The target was a bacterial DUF3303 domain-containing protein: MNMLYMVTWTLYPETFDEALQYFSQMTVEDDREQLGDAVTLVGRWNDLVSRTGVAILESDDLSAVNAFCLQWQNVCDLTITPVMNDEEVRALGRARPTPPSD

The starting design was a 63-residue minibinder: PRRSPRDEFLYRFLKALVEEPEEVEAVAGEATSSGERLVRFIAQGNSPFARRYARKRLAELEQ

Predicted structure:
């Protein structure tokens, strides 16, 4: 069962130009190689003005998600947060038990 | 060509990485804090892309 992880980051100002140049030269195939076989990129969005971004990764292997993020740790602060898609949230909501009596 | 102090350090590091791998640690040891971050970022790139990037960036800085 694959989990969804929201990865958010803030690029350090002092290395931003080089990190942007590095990423700008990567192809989709380079992305896939860096992610590895265990991690799928669902989507990635960048806010270059604030030097921040967010990606949704899908994986059943949290260590692989961390290994990918650690490749970038020297140019940004990253946070990994487990998240649910709409279908998962709706299923959880339909299955919720009656609130605790106390 | 005009190089900032960071670009000059990056040039020396990339030159070691591409041409003189035994000197990489010595050059990396001269880093300022921002230079150290770049060194670690590039050195962690053990992929074909990371190697292509290092060579391309070195050529750019030599101009």
């Amino acid at each position: 069962m694959n989990m969804l992880y929201m990865v958010t980051w803030t690029l350090y100002p002092e290395t931003f130009d080089e990190a942007l140049q590095y990423f700008s030269q990567m192809t989709v195939e380079d992305d896939r190689e860096q992610l590895g076989d265990a991690v799928t990129l669902v989507g990635r969005w960048n806010d270059l003005v604030s030097r921040t971004g967010v990606a949704i990764l899908e994986s059943d292997d949290l260590s692989a998600v961390n290994a990918f993020c650690l490749q970038w740790q020297n140019v940004c602060d990253l946070t990994i947060t487990p998240v649910m898609n709409d279908e998962e949230v709706r299923a959880l909501g339909r299955a919720r038990p009656t609130p605790p009596s106390d | 060509p005009r190089r900032s102090p960071r670009d000059e350090f990056l040039y020396r590091f990339l030159k070691a990485l591409v041409e003189e791998p035994e000197e990489v640690e010595a050059v990396a040891g001269e880093a300022t804090s921002s230079g150290e971050r770049l060194v670690r970022f590039i050195a962690q790139g053990n992929s074909p892309f990371a190697r292509r990037y290092a060579r391309k960036r070195l050529a750019e800085l030599e101009q």

All structures and changes in binding were predicted computationally, and none was measured in the laboratory.

The first step combined R37G, Q44E and Y53H. Binder R37 had formed a salt bridge with target E14, Q44 a hydrogen bond with target N74, and Y53 contacts with target E18, Q21, Y22 and Q25. Our calculations indicated that these substitutions strongly disfavored complex formation relative to the baseline, the best design so far. No reliable binding arrangement emerged, so the damage could not be traced to any one substitution.

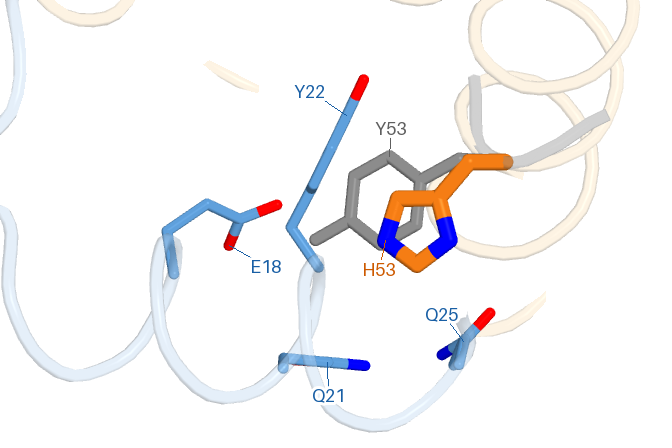
Y53H overlaid on the earlier pose beside target E18, Q21, Y22 and Q25, with the old side chain gray, the new one orange and target residues blue. The close-ups each come from a single predicted structure, whose polar contacts are dashed; the text counts only contacts that most of the models share.

Step two introduced Q44N, P48S and K56E, where the original residues had bonded to target N74, rested against target E33 and grazed target Q25, respectively. In silico, affinity was essentially unaltered, and the baseline stood. The shorter N44 scarcely reached target N74, while S48 hydrogen-bonded to target E33, so a loss and a gain may have cancelled.

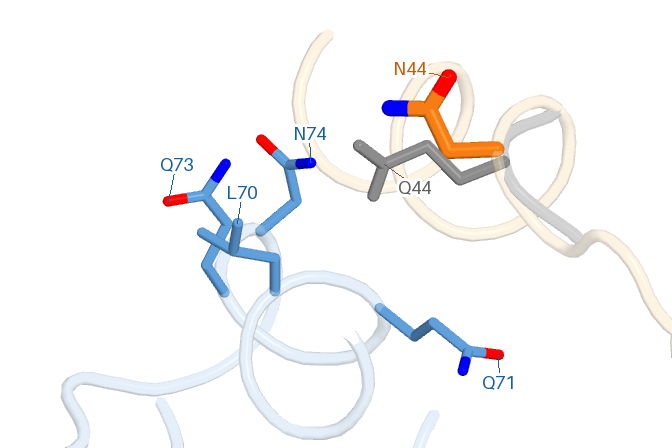
Q44N beside target L70, Q71, Q73 and N74.

Step three, I42Y, replaced a residue in the binder's third helix that had no consistent target contact. With I42Y present, the binder's hold was predicted to tighten, and this design became the baseline. Y42 hydrogen-bonded to target E18, while binder Y53 gave up its own bond to that residue. Tyrosine's length and hydroxyl presumably let it engage a carboxylate as isoleucine could not.

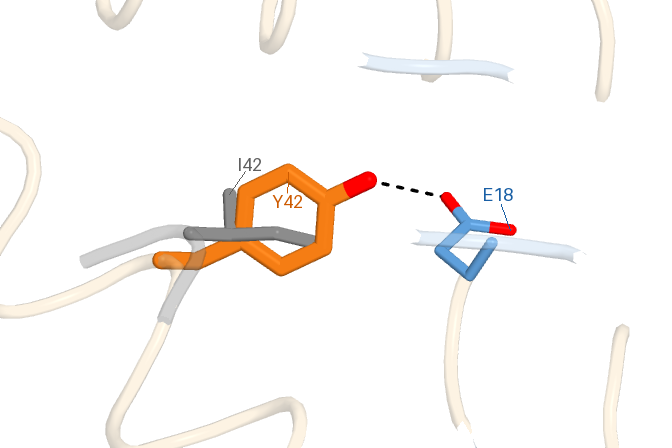
I42Y beside target E18.

Step four paired Y42F, at the residue bonded to target E18, with E22D and E23R in the binder's second helix, off the interface. For this binder, the computed association was disfavored relative to the baseline. F42 lay against target E18 and Y22, and binder Y53 recovered its hydrogen bond. The missing hydroxyl was the likeliest cause, although the other substitutions, still without contacts, could have contributed.

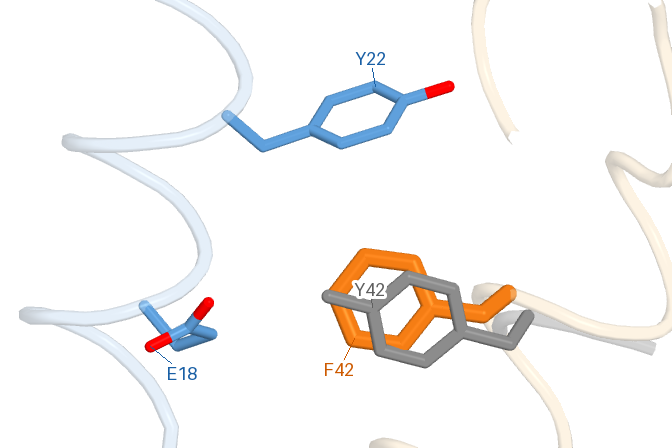
Y42F beside target E18 and Y22.

Step five tested S34P, R37S and K56N. S34 had touched target E14, R37 had paired with that glutamate while lying along target Y12 and T15, and K56 had grazed target Q25. Carrying these substitutions, the modelled complex appeared less stable than the baseline. P34 and N56 kept their predecessors' contacts, but S37 only brushed target T15 and N74, suggesting that arginine's reach and charge mattered.

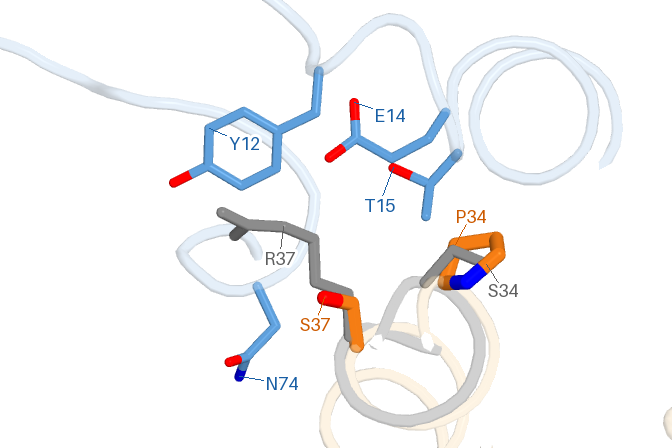
R37S and S34P beside target Y12, E14, T15 and N74.

Step six brought S34V, L38I and Y53D. S34 had contacted target E14, L38 target T15 and E18, and Y53 target Q21, Y22 and Q25. The variant was predicted to bind far worse. No dependable complex was available to inspect, though aspartate would plausibly sacrifice packing and bring negative charge toward an acidic surface.

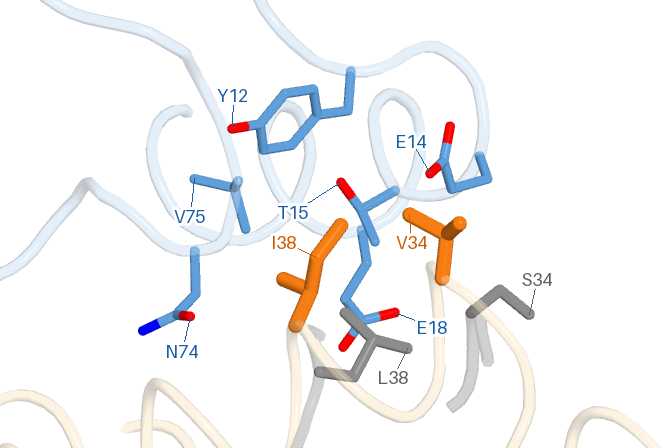
L38I and S34V overlaid on the earlier pose, near target E14, T15 and E18.

Step seven, F49G, removed a ring in the binder's fourth helix that had rested on target Y22, Q25, M26 and D30. Our calculations indicated that complex formation was strongly disfavored. G49 offered only a backbone hydrogen bond to target E33. In this background, the lost packing probably went uncompensated, and glycine may also have loosened the helix.

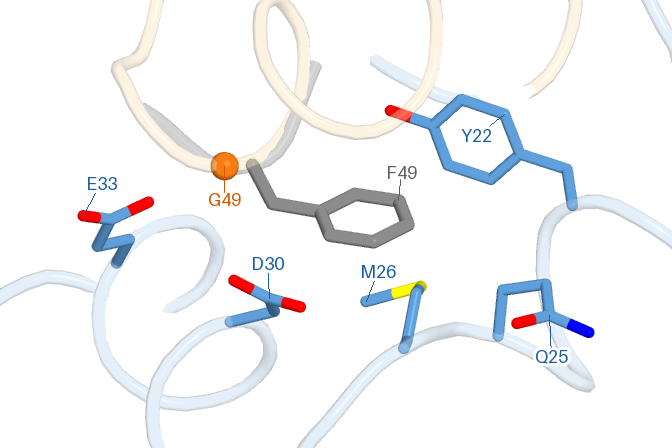
F49G beside target Y22, Q25, M26, D30 and E33.

Step eight combined S34D, R52M and R57T. S34 had adjoined target E14, while R52 and R57 had formed salt bridges with target D30 and E18, respectively. In silico, affinity fell sharply. The binder could not be placed with confidence, but removing two positive charges and adding a negative one likely spoiled its match to these carboxylates.

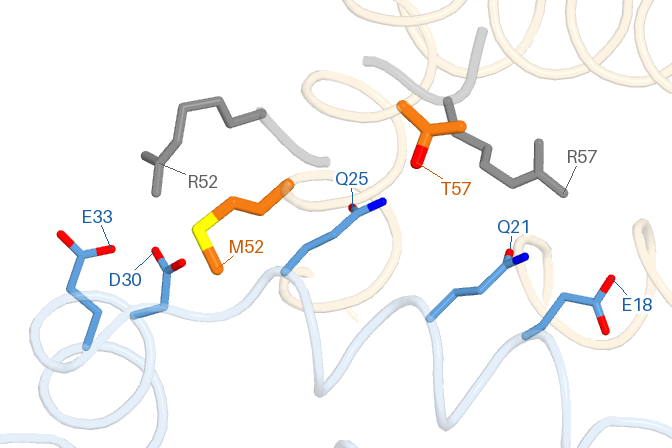
R57T and R52M beside target E18, Q21, Q25, D30 and E33.

Step nine, R57K, changed only the arginine that had paired with target E18 and leaned on target Q21. With lysine present, the hold was predicted to loosen. K57 kept the salt bridge and hydrogen-bonded to target Q21, but binder E60 lost its bond to that glutamine. Charge alone thus seemed insufficient, and arginine's shape may have better suited the local network.

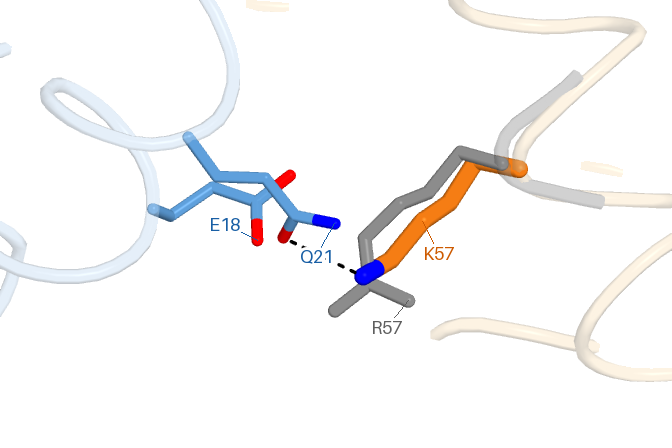
R57K beside target E18 and Q21.

Step ten, E60K, reversed the charge of a residue hydrogen-bonded to target Q21. For this binder, the modelled association was less favorable than the baseline. K60 found no lasting partner, and binder R57 no longer rested on target Q21. Lysine cannot accept a hydrogen bond from an amide and may also have repelled the nearby arginine.

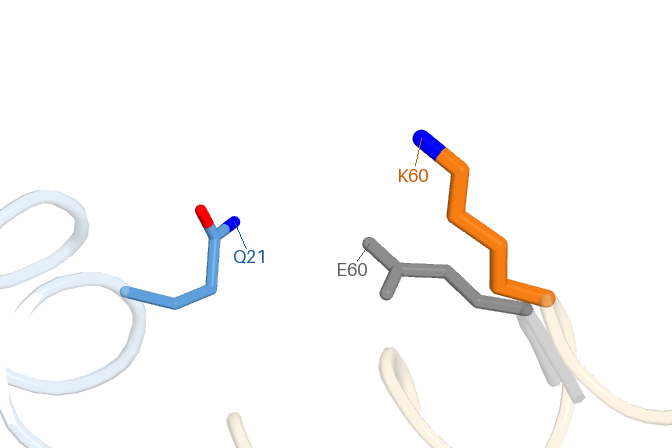
E60K beside target Q21.

Step eleven introduced F49M, Y53M and E60Q. The two rings had together covered target Q21, Y22, Q25, M26 and D30, and E60 had bonded to target Q21. Carrying all three, the predicted complex appeared more stable and became the baseline. Both methionines lay against target Y22 and M26, Q60 hydrogen-bonded to target Q21 and Q25, and binder L10 and Y42 settled onto target E18. Flexible nonpolar chains may have allowed a closer fit, despite binder D7 approaching the like-charged target E18, but no individual contribution was isolated.

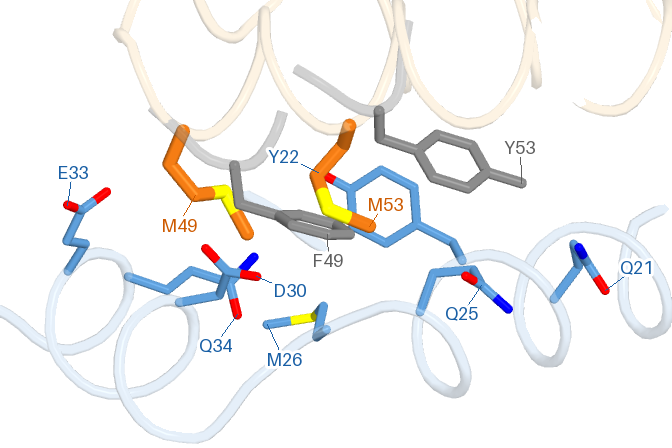
F49M and Y53M beside target Q21, Y22, Q25, M26, D30 and E33.

Step twelve, M53I, replaced the methionine lying on target Y22, Q25 and M26. The variant was predicted to bind worse. I53 lost contact with target M26, while binder M49 and R52 both disengaged from target E33. The shorter, branched side chain apparently fitted less well in this setting.

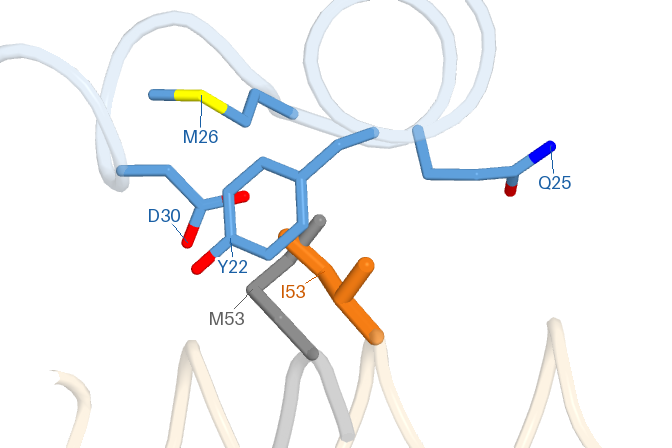
M53I beside target Y22, Q25, M26 and D30.

Step thirteen joined M53I to P48A and M49G. P48 by then had no regular partner, whereas the methionines had together spanned target Y22, Q25, M26, D30 and E33. Our calculations indicated that the combination was roughly neutral, and it was not retained. I53 now reached target M26, the G49 backbone and binder S47 bonded to target E33, and binder Q44 bonded to target L70 and N74. These polar contacts may have offset the lost packing, suggesting that glycine's cost depended on its surroundings.

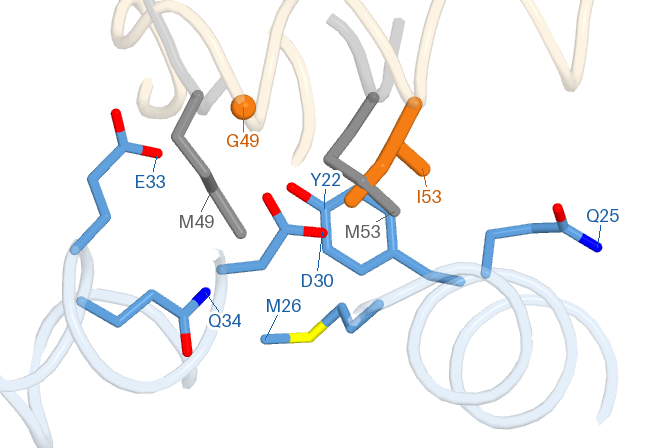
M53I and M49G beside target Y22, Q25, M26, D30, E33 and Q34.

Step fourteen tested Y42A, Q44Y and M53L. Y42 had engaged target E18 and Y22, Q44 target Q71, and M53 target Y22, Q25 and M26. In silico, affinity dropped steeply. No credible docking arrangement remained to explain this, although removing Y42 was a plausible contributor given its earlier benefit.

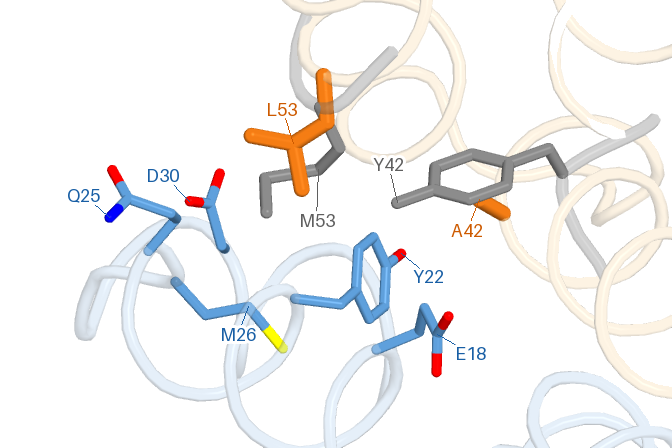
M53L and Y42A beside target E18, Y22, Q25, M26 and D30.

Step fifteen, S4T, altered a binder loop residue with no persistent target contact. With threonine present, the hold was predicted to stay about the same, and the baseline was kept. T4 likewise found no partner, as expected of a conservative change outside the interface.

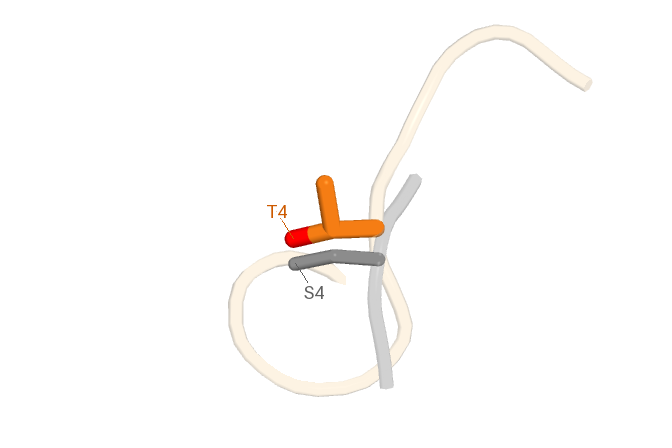
S4T, with no target residue near enough to be drawn.

Step sixteen combined G45Q, P48A and M53I. Neither G45, in the loop after the binder's third helix, nor P48 had steadily touched the target, while M53 had rested on target Y22, Q25 and M26. For this binder, the computed association was favored over the baseline, and all three were retained. Q45 lay against target Y22 and hydrogen-bonded to target Q34 and the backbone of target Q71. Binder Q44 shifted to target L70 and N74, binder N46 bonded to target E33, I53 preserved methionine's contacts, and A48 made none. Because M53I alone had been unfavorable, the loop's polar network was a plausible explanation, though G45Q was never tested separately.

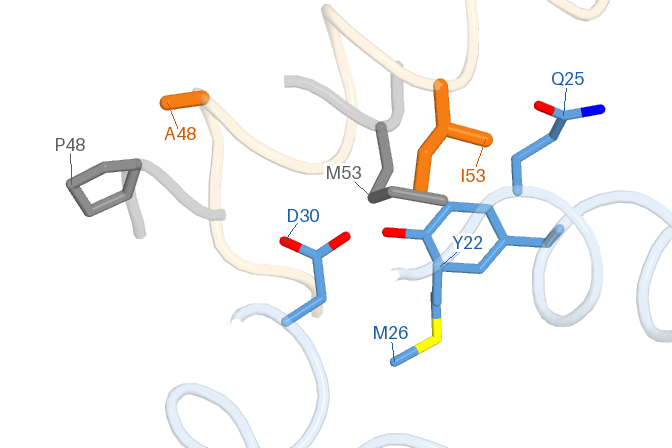
M53I and P48A beside target Y22, Q25, M26 and D30.

The best design overall, predicted to bind far better than the start, carried I42Y, G45Q, P48A, F49M, Y53I and E60Q: PRRSPRDEFLYRFLKALVEEPEEVEAVAGEATSSGERLVRFYAQQNSAMARRIARKRLAQLEQ

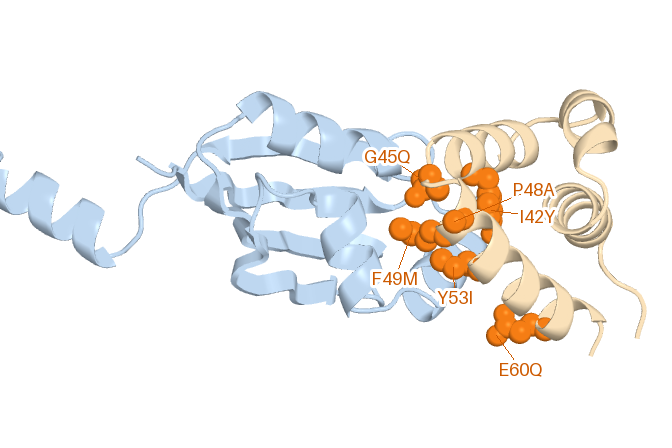
The final complex, with the target pale blue, the binder pale orange and side chains differing from the start as orange spheres.

Taken together, the predictions favored a binder that met this target's acidic residues with arginines at positions 37, 52 and 57, facing target E14, D30 and E18, and with a tyrosine at 42 bonded to target E18. They favored nonpolar packing around target Y22 and M26, supplied by binder F41, which was never varied, and by methionine or, in a suitable context, isoleucine at 53, with methionine alongside at 49. Amide side chains at binder positions 44 to 46 suited the target's E33, Q34, N74 and nearby backbone. Designs fared worse in the calculations when they replaced the arginines, even with lysine at 57, removed the hydroxyl at 42, placed lysine at 60, or included new acidic residues at 34, 44 or 53, although those acids were tested only in combinations. Glycine at 49 was tolerated only alongside other changes.